The target is an acyl-CoA thioesterase from Chloroflexota.

Target sequence: MPLPEGFRHETPISVRFADIDIMGHVNHAKYLTYMEQARIHYVQQVCSWQGNWDTLGLILAHVEVDYMLPVIFGDAVTVYTRCVRLGTKSFDLEYVMFRQHMSAAPEAVARAKTVMVAYDYQKRVSAPVPDSWRHAILEYEPELAQE

Starting binder sequence: MKIEIATYEETMELMHKYLEEAMENGEEGYRVRLMPAVEPSDLFVLVAANPEEDEDDIIEVLHEVVERLKNGESAESIKKKFN

Computed backbone of the complex, before any changes:
Amino acid sequence: MPLPEGFRHETPISVRFADIDIMGHVNHAKYLTYMEQARIHYVQQVCSWQGNWDTLGLILAHVEVDYMLPVIFGDAVTVYTRCVRLGTKSFDLEYVMFRQHMSAAPEAVARAKTVMVAYDYQKRVSAPVPDSWRHAILEYEPELAQE
Amino acid sequence: MKIEIATYEETMELMHKYLEEAMENGEEGYRVRLMPAVEPSDLFVLVAANPEEDEDDIIEVLHEVVERLKNGESAESIKKKFN
Repeated sequence: MPLPEGFRHETPISVRFADIDIMGHVNHAKYLTYMEQARIHYVQQVCSWQGNWDTLGLILAHVEVDYMLPVIFGDAVTVYTRCVRLGTKSFDLEYVMFRQHMSAAPEAVARAKTVMVAYDYQKRVSAPVPDSWRHAILEYEPELAQE
Repeated sequence: MKIEIATYEETMELMHKYLEEAMENGEEGYRVRLMPAVEPSDLFVLVAANPEEDEDDIIEVLHEVVERLKNGESAESIKKKFN
């Protein structure tokens, strides 16, 4: 399956039967849940995050989703994720979600961007993006490093 | 363009409803823009629009709604003016 231009990180998504509404479509709120799974997968693999929520968290400051096509049960779903902006306390991730229905060509079902703010849950304040994360993301995302 | 000011969970229910209605009416997509309203409130502002709406107009509305909330205007008053 060809990657969308500029993306290199992918997360396969298991669509659950419980995600399906009575009309046979994945509930559109679940698209955000799938993207959250992809975001966690990205920071685990790219930033080596160990799940230490007590020292570092992420706050969803802004969400943009362009919904294009429904997902039905049985579709193979993949989310592609990349970082397109690194700020001092925040970074932006872009997502493209694809469905593949049986033997058909894969189709984009949604495109999204989220603004993520690094957060210290113990102090309950925003915090700088860790230098280790910053360096890892810049190494992983060559287009971002060419600013 | 539709504006909602509600908890995250309520906003997700309304978003799904709008997208189902759009598909039923034969629309080919739907654009959603969402952010927290005002800290420490649990409210979110959602703006939902068809794909033909100008992105700059959508973002301007989103930020205007958040700014009015920060200035103490009620959610009901804001929704009446923009919906």

All structures and effects on binding described here were computed from models of the complex, and none was measured.

The first variant made the binder changes E28→T and F44→W, and was predicted to be advantageous. Loop position 28 only grazed target M68 with either side chain. On strand 3, F44 had made no lasting contact, whereas the larger tryptophan reached target L60. That added hydrophobic contact was a plausible source of the gain, although the changes were not tested apart. Both were carried into the running best.

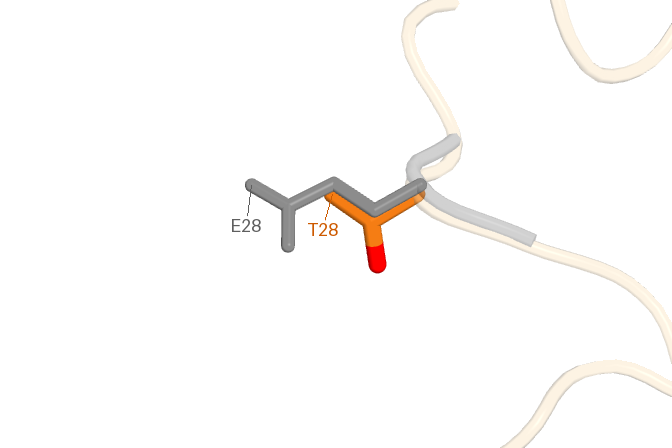
Binder change E28→T, with the old side chain in gray and the new one in orange; target residues, blue in the close-ups, are too distant to appear here. These views use one predicted model apiece and draw its polar contacts as dashes; only those that persist from model to model count as bonds in the text.

L34→I with F82→L was predicted to be severely damaging. Binder L34, on strand 2, had formed a backbone hydrogen bond with target V63 and rested its side chain against the same residue. Isoleucine kept the bond but lost the side-chain contact, perhaps because it branches closer to the backbone. Position 82 in helix 3 stayed away from the target, though an effect on the binder's own fold could not be excluded.

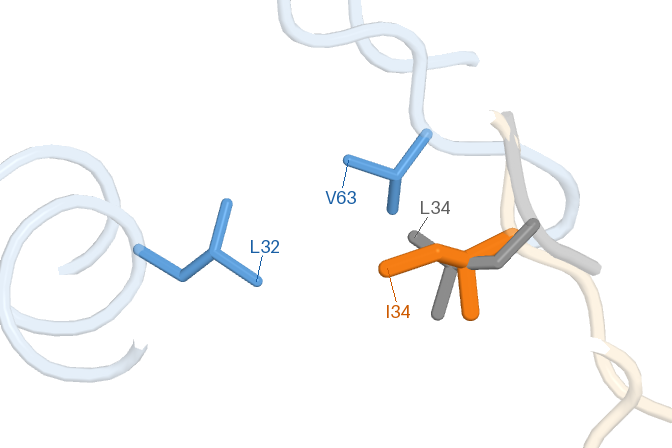
Binder change L34→I beside target L32 and V63.

Combining L34→K with I59→T also gave a strongly damaging prediction. The binder could no longer be placed reliably on the target, so no new contacts could be read. Lysine brought a charge to a position that had lain against the nonpolar target V63, a likely mismatch. Binder I59 in helix 2 had only brushed target H62 and E64.

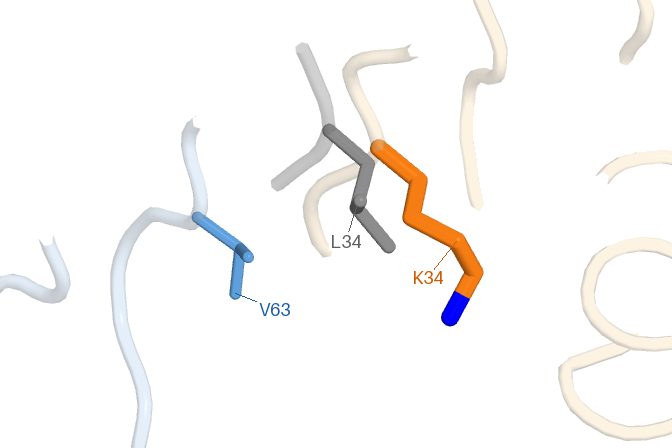
Binder change L34→K near target V63, with the variant overlaid on the earlier design's pose.

The next variant carried Y8→M, M15→G, E20→Y and V32→Y, and was predicted to be highly damaging. In helix 1, binder M15 had nestled against target H28, A29 and Y67; glycine gave up all of this and also tends to destabilize helices. Binder Y20 hydrogen-bonded to target D21 and H25 and lay against target M23, while binder Y32 preserved the valine's contacts and position 8 remained marginal. Losing the methionine at 15 may have outweighed the additions.

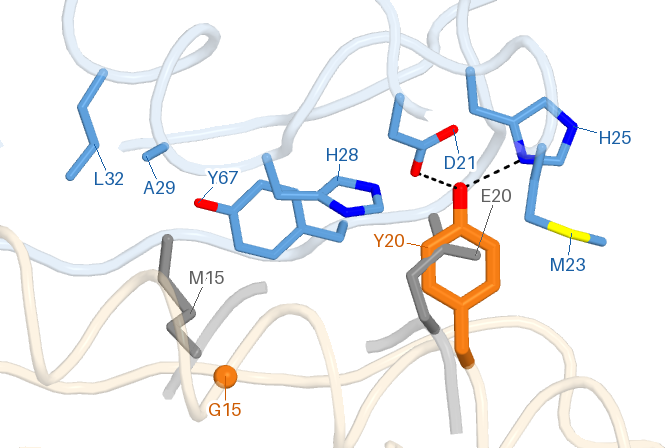
Binder changes E20→Y and M15→G with target D21, M23, H25, H28, A29, L32 and Y67.

For V32→I plus R33→V, the predicted effect was very damaging, and the model settled on no dependable binding arrangement. Binder V32 had paired its backbone with target V65 and leaned on target Y67. Binder R33 had formed salt bridges to target E64 and D66 and a hydrogen bond to the backbone of target V65. A short, nonpolar valine could supply none of those polar side-chain interactions.

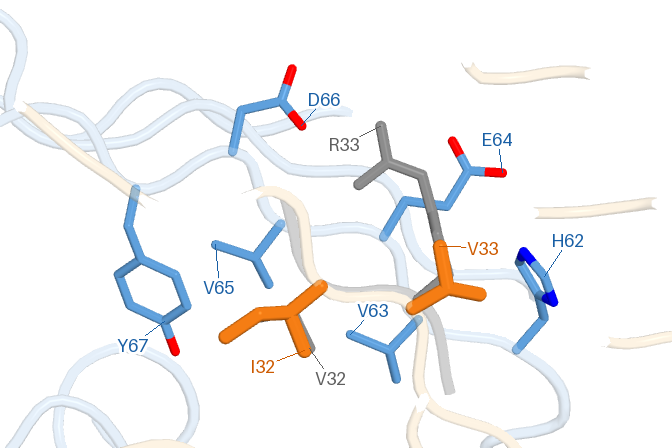
Binder changes R33→V and V32→I along target H62 to Y67, superposed on the earlier design's pose.

Two tyrosines on strand 2, R31→Y and V32→Y, were predicted to be heavily damaging. The binder's placement again became uncertain. The first change removed the positive charge that had paired with target D66, and the second put a large ring where a compact valine had met target Y67. Either could have disturbed the pairing of the binder and target strands.

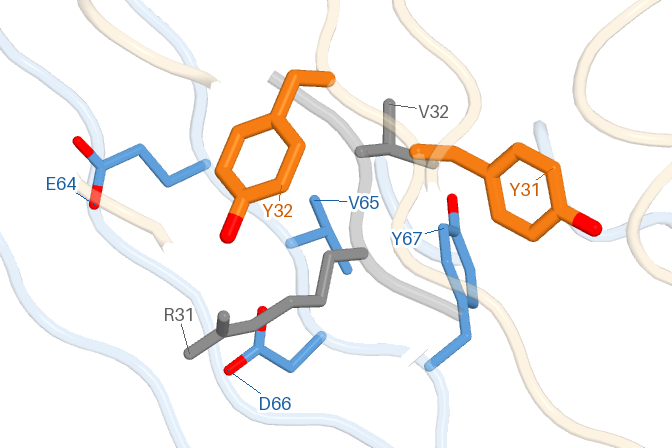
Binder changes V32→Y and R31→Y near target E64, V65, D66 and Y67, shown in the earlier design's pose.

M12→L, H16→Q, Y30→W and I59→L together were predicted to be advantageous. Binder L12 covered target A29 and L32 as the methionine had. Binder Q16 retained the hydrogen bonds to target D21 and H28, its amide being able to both donate and accept them. Binder W30 kept the backbone bond to target Y67, and L59 stayed peripheral.

Elsewhere, binder Y8 came to rest on target L60, while binder M15, E20 and M23 lost contacts with target A29, H25 and P70, respectively. These exchanges did not clearly explain the gain. The variant became the running best with all four changes.

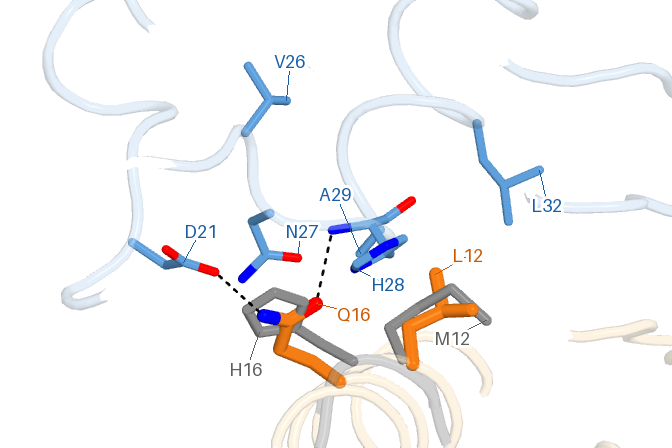
Binder changes H16→Q and M12→L facing target D21, V26, N27, H28, A29 and L32.

A variant with Q16→E, G29→T, R33→H and E55→Q was predicted to be severely damaging. Binder E16 set a negative charge beside target D21, where glutamine had made a hydrogen bond. Binder H33 bonded to target H62 but gave up the salt bridge to target D66. Binder T29 gained contact with target M68, and Q55 replaced a repulsion from target E64 with a hydrogen bond. The less favorable charges at 16 and 33 probably counted for more.

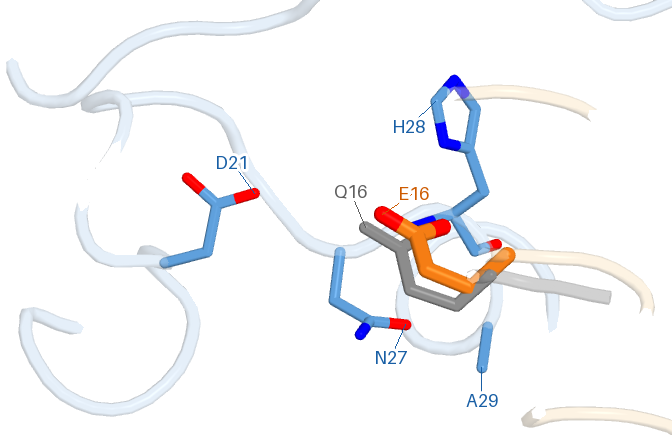
Binder change Q16→E with target D21, N27, H28 and A29.

The helix 1 pair E20→Q and N25→E was predicted to be advantageous. Binder E20 had sat close to the similarly charged target D21. Glutamine removed that charge while keeping the contact with target M23, which binder E24 now touched as well. Position 25 had no persistent target contact before or after. Relief of repulsion was the likeliest explanation, and both changes entered the running best.

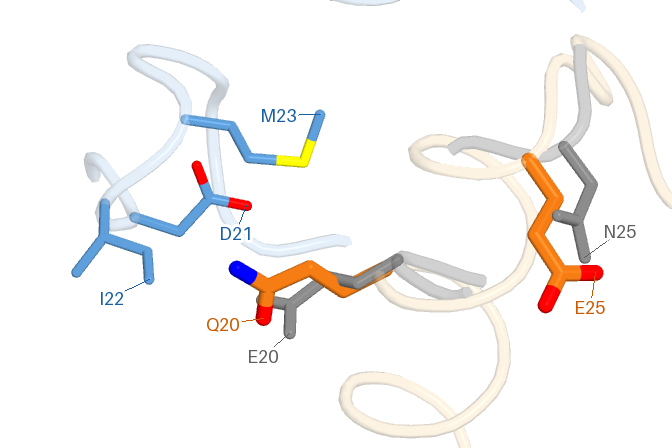
Binder changes E20→Q and N25→E, drawn with target D21, I22 and M23.

Introducing two aspartates, Q16→D and T28→D, was predicted to be strongly damaging. Binder D16 hydrogen-bonded to target N27 and H28, but lost the bond to target D21 and placed a like charge beside it, as glutamate had. Position 28 remained at the fringe, near target M68, and binder E24 slipped off target M23. The result again suggested that acidic side chains were poor neighbors for target D21.

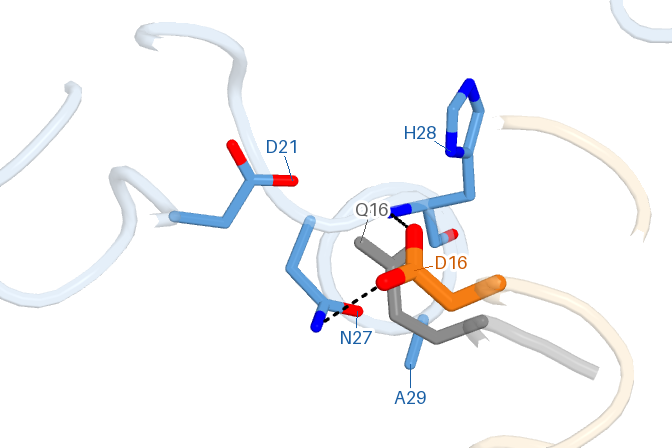
Binder change Q16→D among target D21, N27, H28 and A29.

L19→I with E24→A was predicted to be tolerated, leaving the design about level with the running best. Binder I19 still lay against target H28 but no longer reached target Y67, and alanine at 24 lost the contact with target M23. Binder M15 regained target A29, which may have compensated. Neither lost contact appeared essential, and the running best stayed as it was.

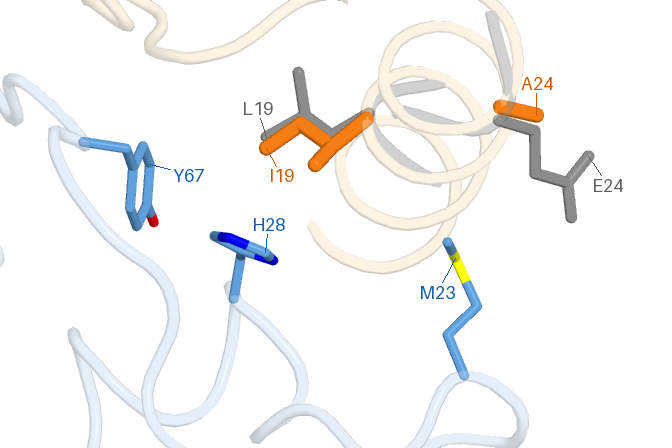
Binder changes L19→I and E24→A with target M23, H28 and Y67.

When L19→I was paired with R33→G, the variant was predicted to be very damaging. No trustworthy complex emerged. Because isoleucine at 19 had just been tolerated, the glycine was the more likely cause. It removed the binder's salt bridges to target E64 and D66 and would also have made strand 2 more flexible.

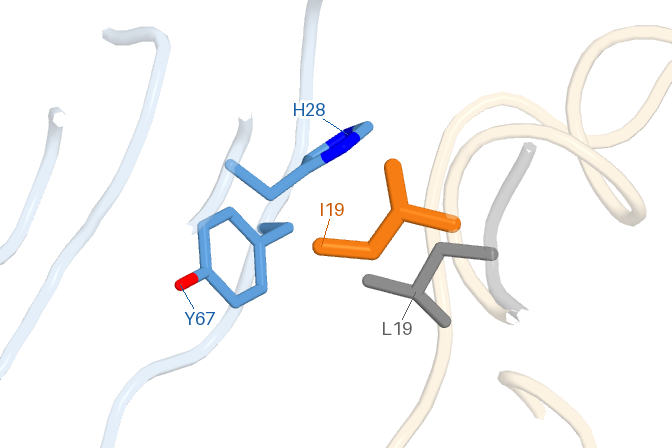
Binder change L19→I near target H28 and Y67, with the variant laid over the earlier design's pose.

The prediction for R33→H with L59→F was highly damaging. Binder H33 hydrogen-bonded to target H62 and still touched target E64, and binder F59 and M35 also settled against target H62. However, histidine is shorter than arginine and mostly uncharged, and the salt bridges to target E64 and D66 disappeared. Binder Y8 and L12 also lost their hold on target L60 and L32, respectively.

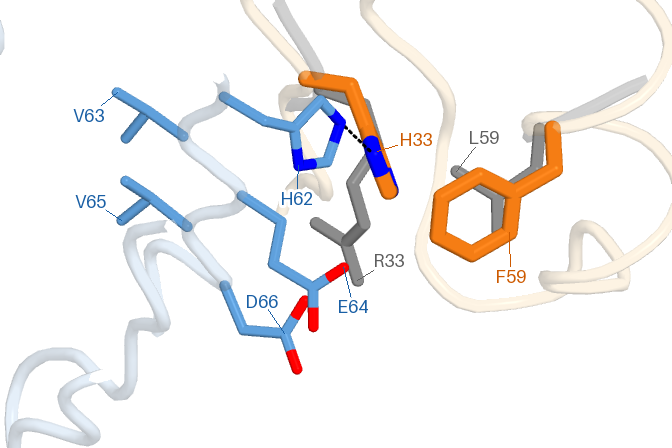
Binder changes R33→H and L59→F beside target H62, V63, E64, V65 and D66.

R33→N and E55→Y were likewise predicted to be severely damaging. Tyrosine at 55 removed a negative charge near target E64 but formed no stable contact. Binder N33, like the histidine, bonded to target H62 and left the acidic pair without its arginine. Binder Y8 and L12 lost the same contacts as before, and a new backbone bond between binder G29 and target Y67 was apparently too little to compensate.

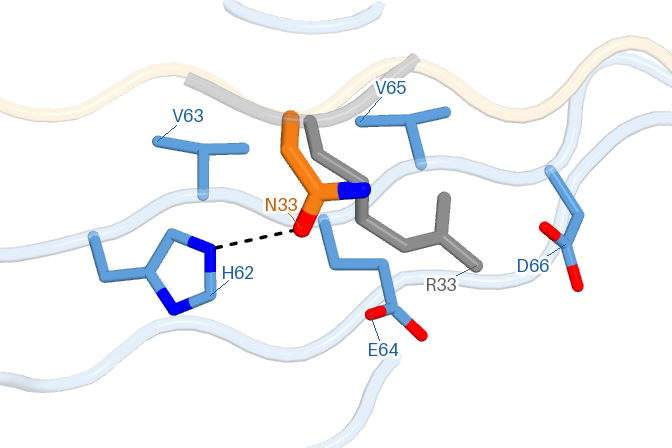
Binder change R33→N along the target strand from H62 to D66.

Another variant combined Y8→W, T28→V, V32→L and R33→Q, and was predicted to be heavily damaging. Binder W8 lay on target L32 instead of target L60, while binder L12 lost target L32 and binder M15 moved from target H28 onto it. Binder positions 28 and 32 kept much the same contacts. Binder Q33 bonded to target H62 without replacing the salt bridges, suggesting once more that polarity alone could not stand in for arginine.

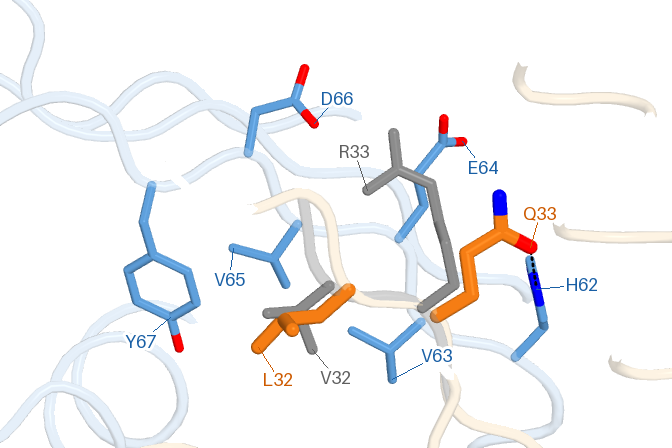
Binder changes R33→Q and V32→L with target residues H62 through Y67.

L12→M and Q16→H, which restored two starting residues, were predicted to be damaging. Binder M12 still covered target A29 and L32, and binder H16 still hydrogen-bonded to target D21 and H28. Binder M15 and M23 recovered target A29 and P70, while binder Y8 and E24 lost target L60 and M23. The contacts gave no clear reason for the decline, but the comparison favored leucine and glutamine as a pair.

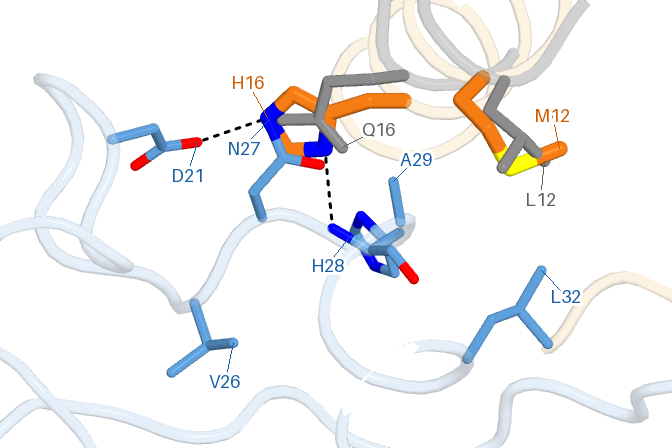
Binder changes Q16→H and L12→M with target D21, V26, N27, H28, A29 and L32.

With Q16→N and V32→P, the predicted outcome was strongly damaging, and the binder's position was left unresolved. Proline lacks the backbone NH used in strand pairing, so it probably disrupted the link between binder position 32 and target V65. Asparagine kept an amide at 16 but shortened its reach toward target D21, which may have contributed.

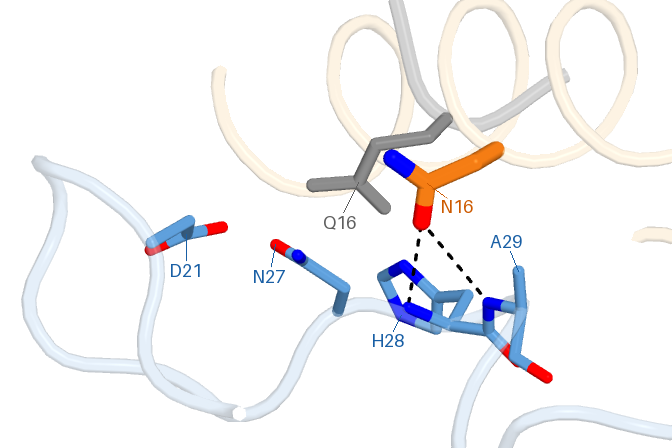
Binder change Q16→N near target D21, N27, H28 and A29.

The changes L12→A and L19→M were predicted to be very damaging. Binder M19 maintained the leucine's contacts with target H28 and Y67, but the small A12 touched target A29 without reaching target L32. Binder M15 shifted from target H28 to target L32, and binder Q20 and E24 both left target M23. An underfilled hydrophobic patch may have let helix 1 shift.

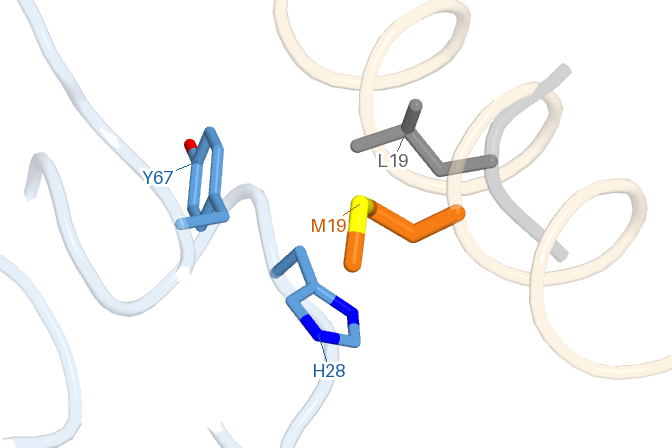
Binder change L19→M against target H28 and Y67.

R31→E with L34→K was predicted to be severely damaging. The model offered no reliable placement, as with the earlier lysine at 34. Binder R31 had only skimmed target V65 and D66 in the running best, but glutamate would have brought a like charge near that aspartate. Lysine again replaced the nonpolar partner of target V63, so both changes were plausible causes.

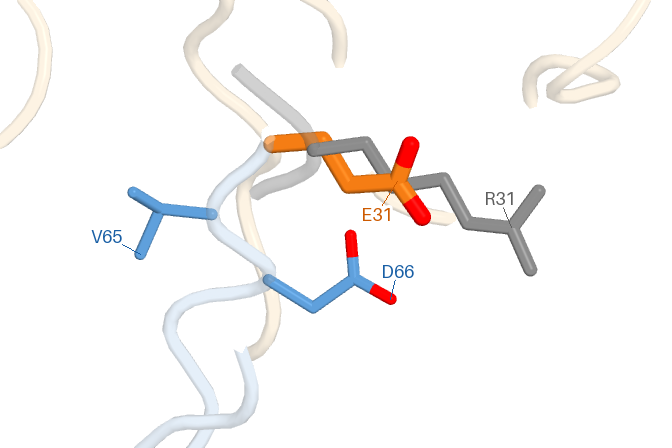
Binder change R31→E near target V65 and D66, with the variant superposed on the earlier design's pose.

The best design overall was the running best established by E20→Q and N25→E, which also carried M12→L, H16→Q, E28→T, Y30→W, F44→W and I59→L. It was predicted to be a large improvement on the start, and its interface was modelled with confidence.

Final binder sequence: MKIEIATYEETLELMQKYLQEAMEEGETGWRVRLMPAVEPSDLWVLVAANPEEDEDDILEVLHEVVERLKNGESAESIKKKFN

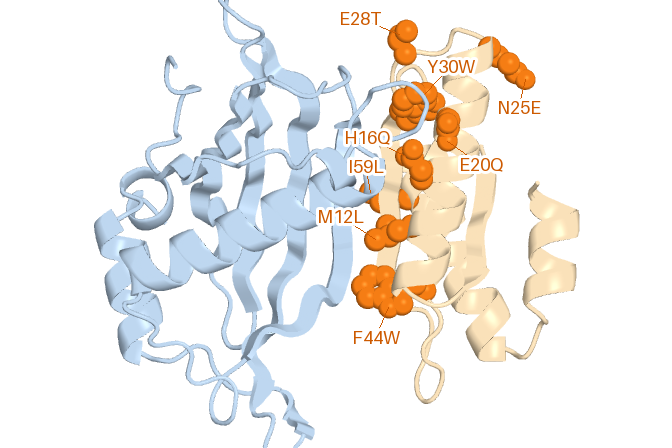
The whole final complex, with the target in pale blue, the binder in pale orange and the side chains that differ from the start as orange spheres.

The predictions favored a binder that pairs a strand with the target's own, through backbone hydrogen bonds from binder W30, V32 and L34 to target Y67, V65 and V63. Along this strand they favored a compact valine at 32, leucine at 34, and the long, positive arginine at 33 facing target E64 and D66. Every variant that replaced one of these three, or binder R31, fared far worse, although each also carried other changes.

On helix 1, the predictions favored substantial nonpolar side chains: binder L12 against target A29 and L32, and binder M15 and L19 against target H28 and Y67, with some latitude at 19. Near target D21 they favored neutral, polar glutamines at binder positions 16 and 20, the former hydrogen-bonding to target D21 and H28. Aromatic binder residues Y8 and W44 covered target L60. The predictions argued against acidic side chains near target D21, lysine against target V63, very small residues at binder positions 12 and 15, and glycine or proline in the pairing strand.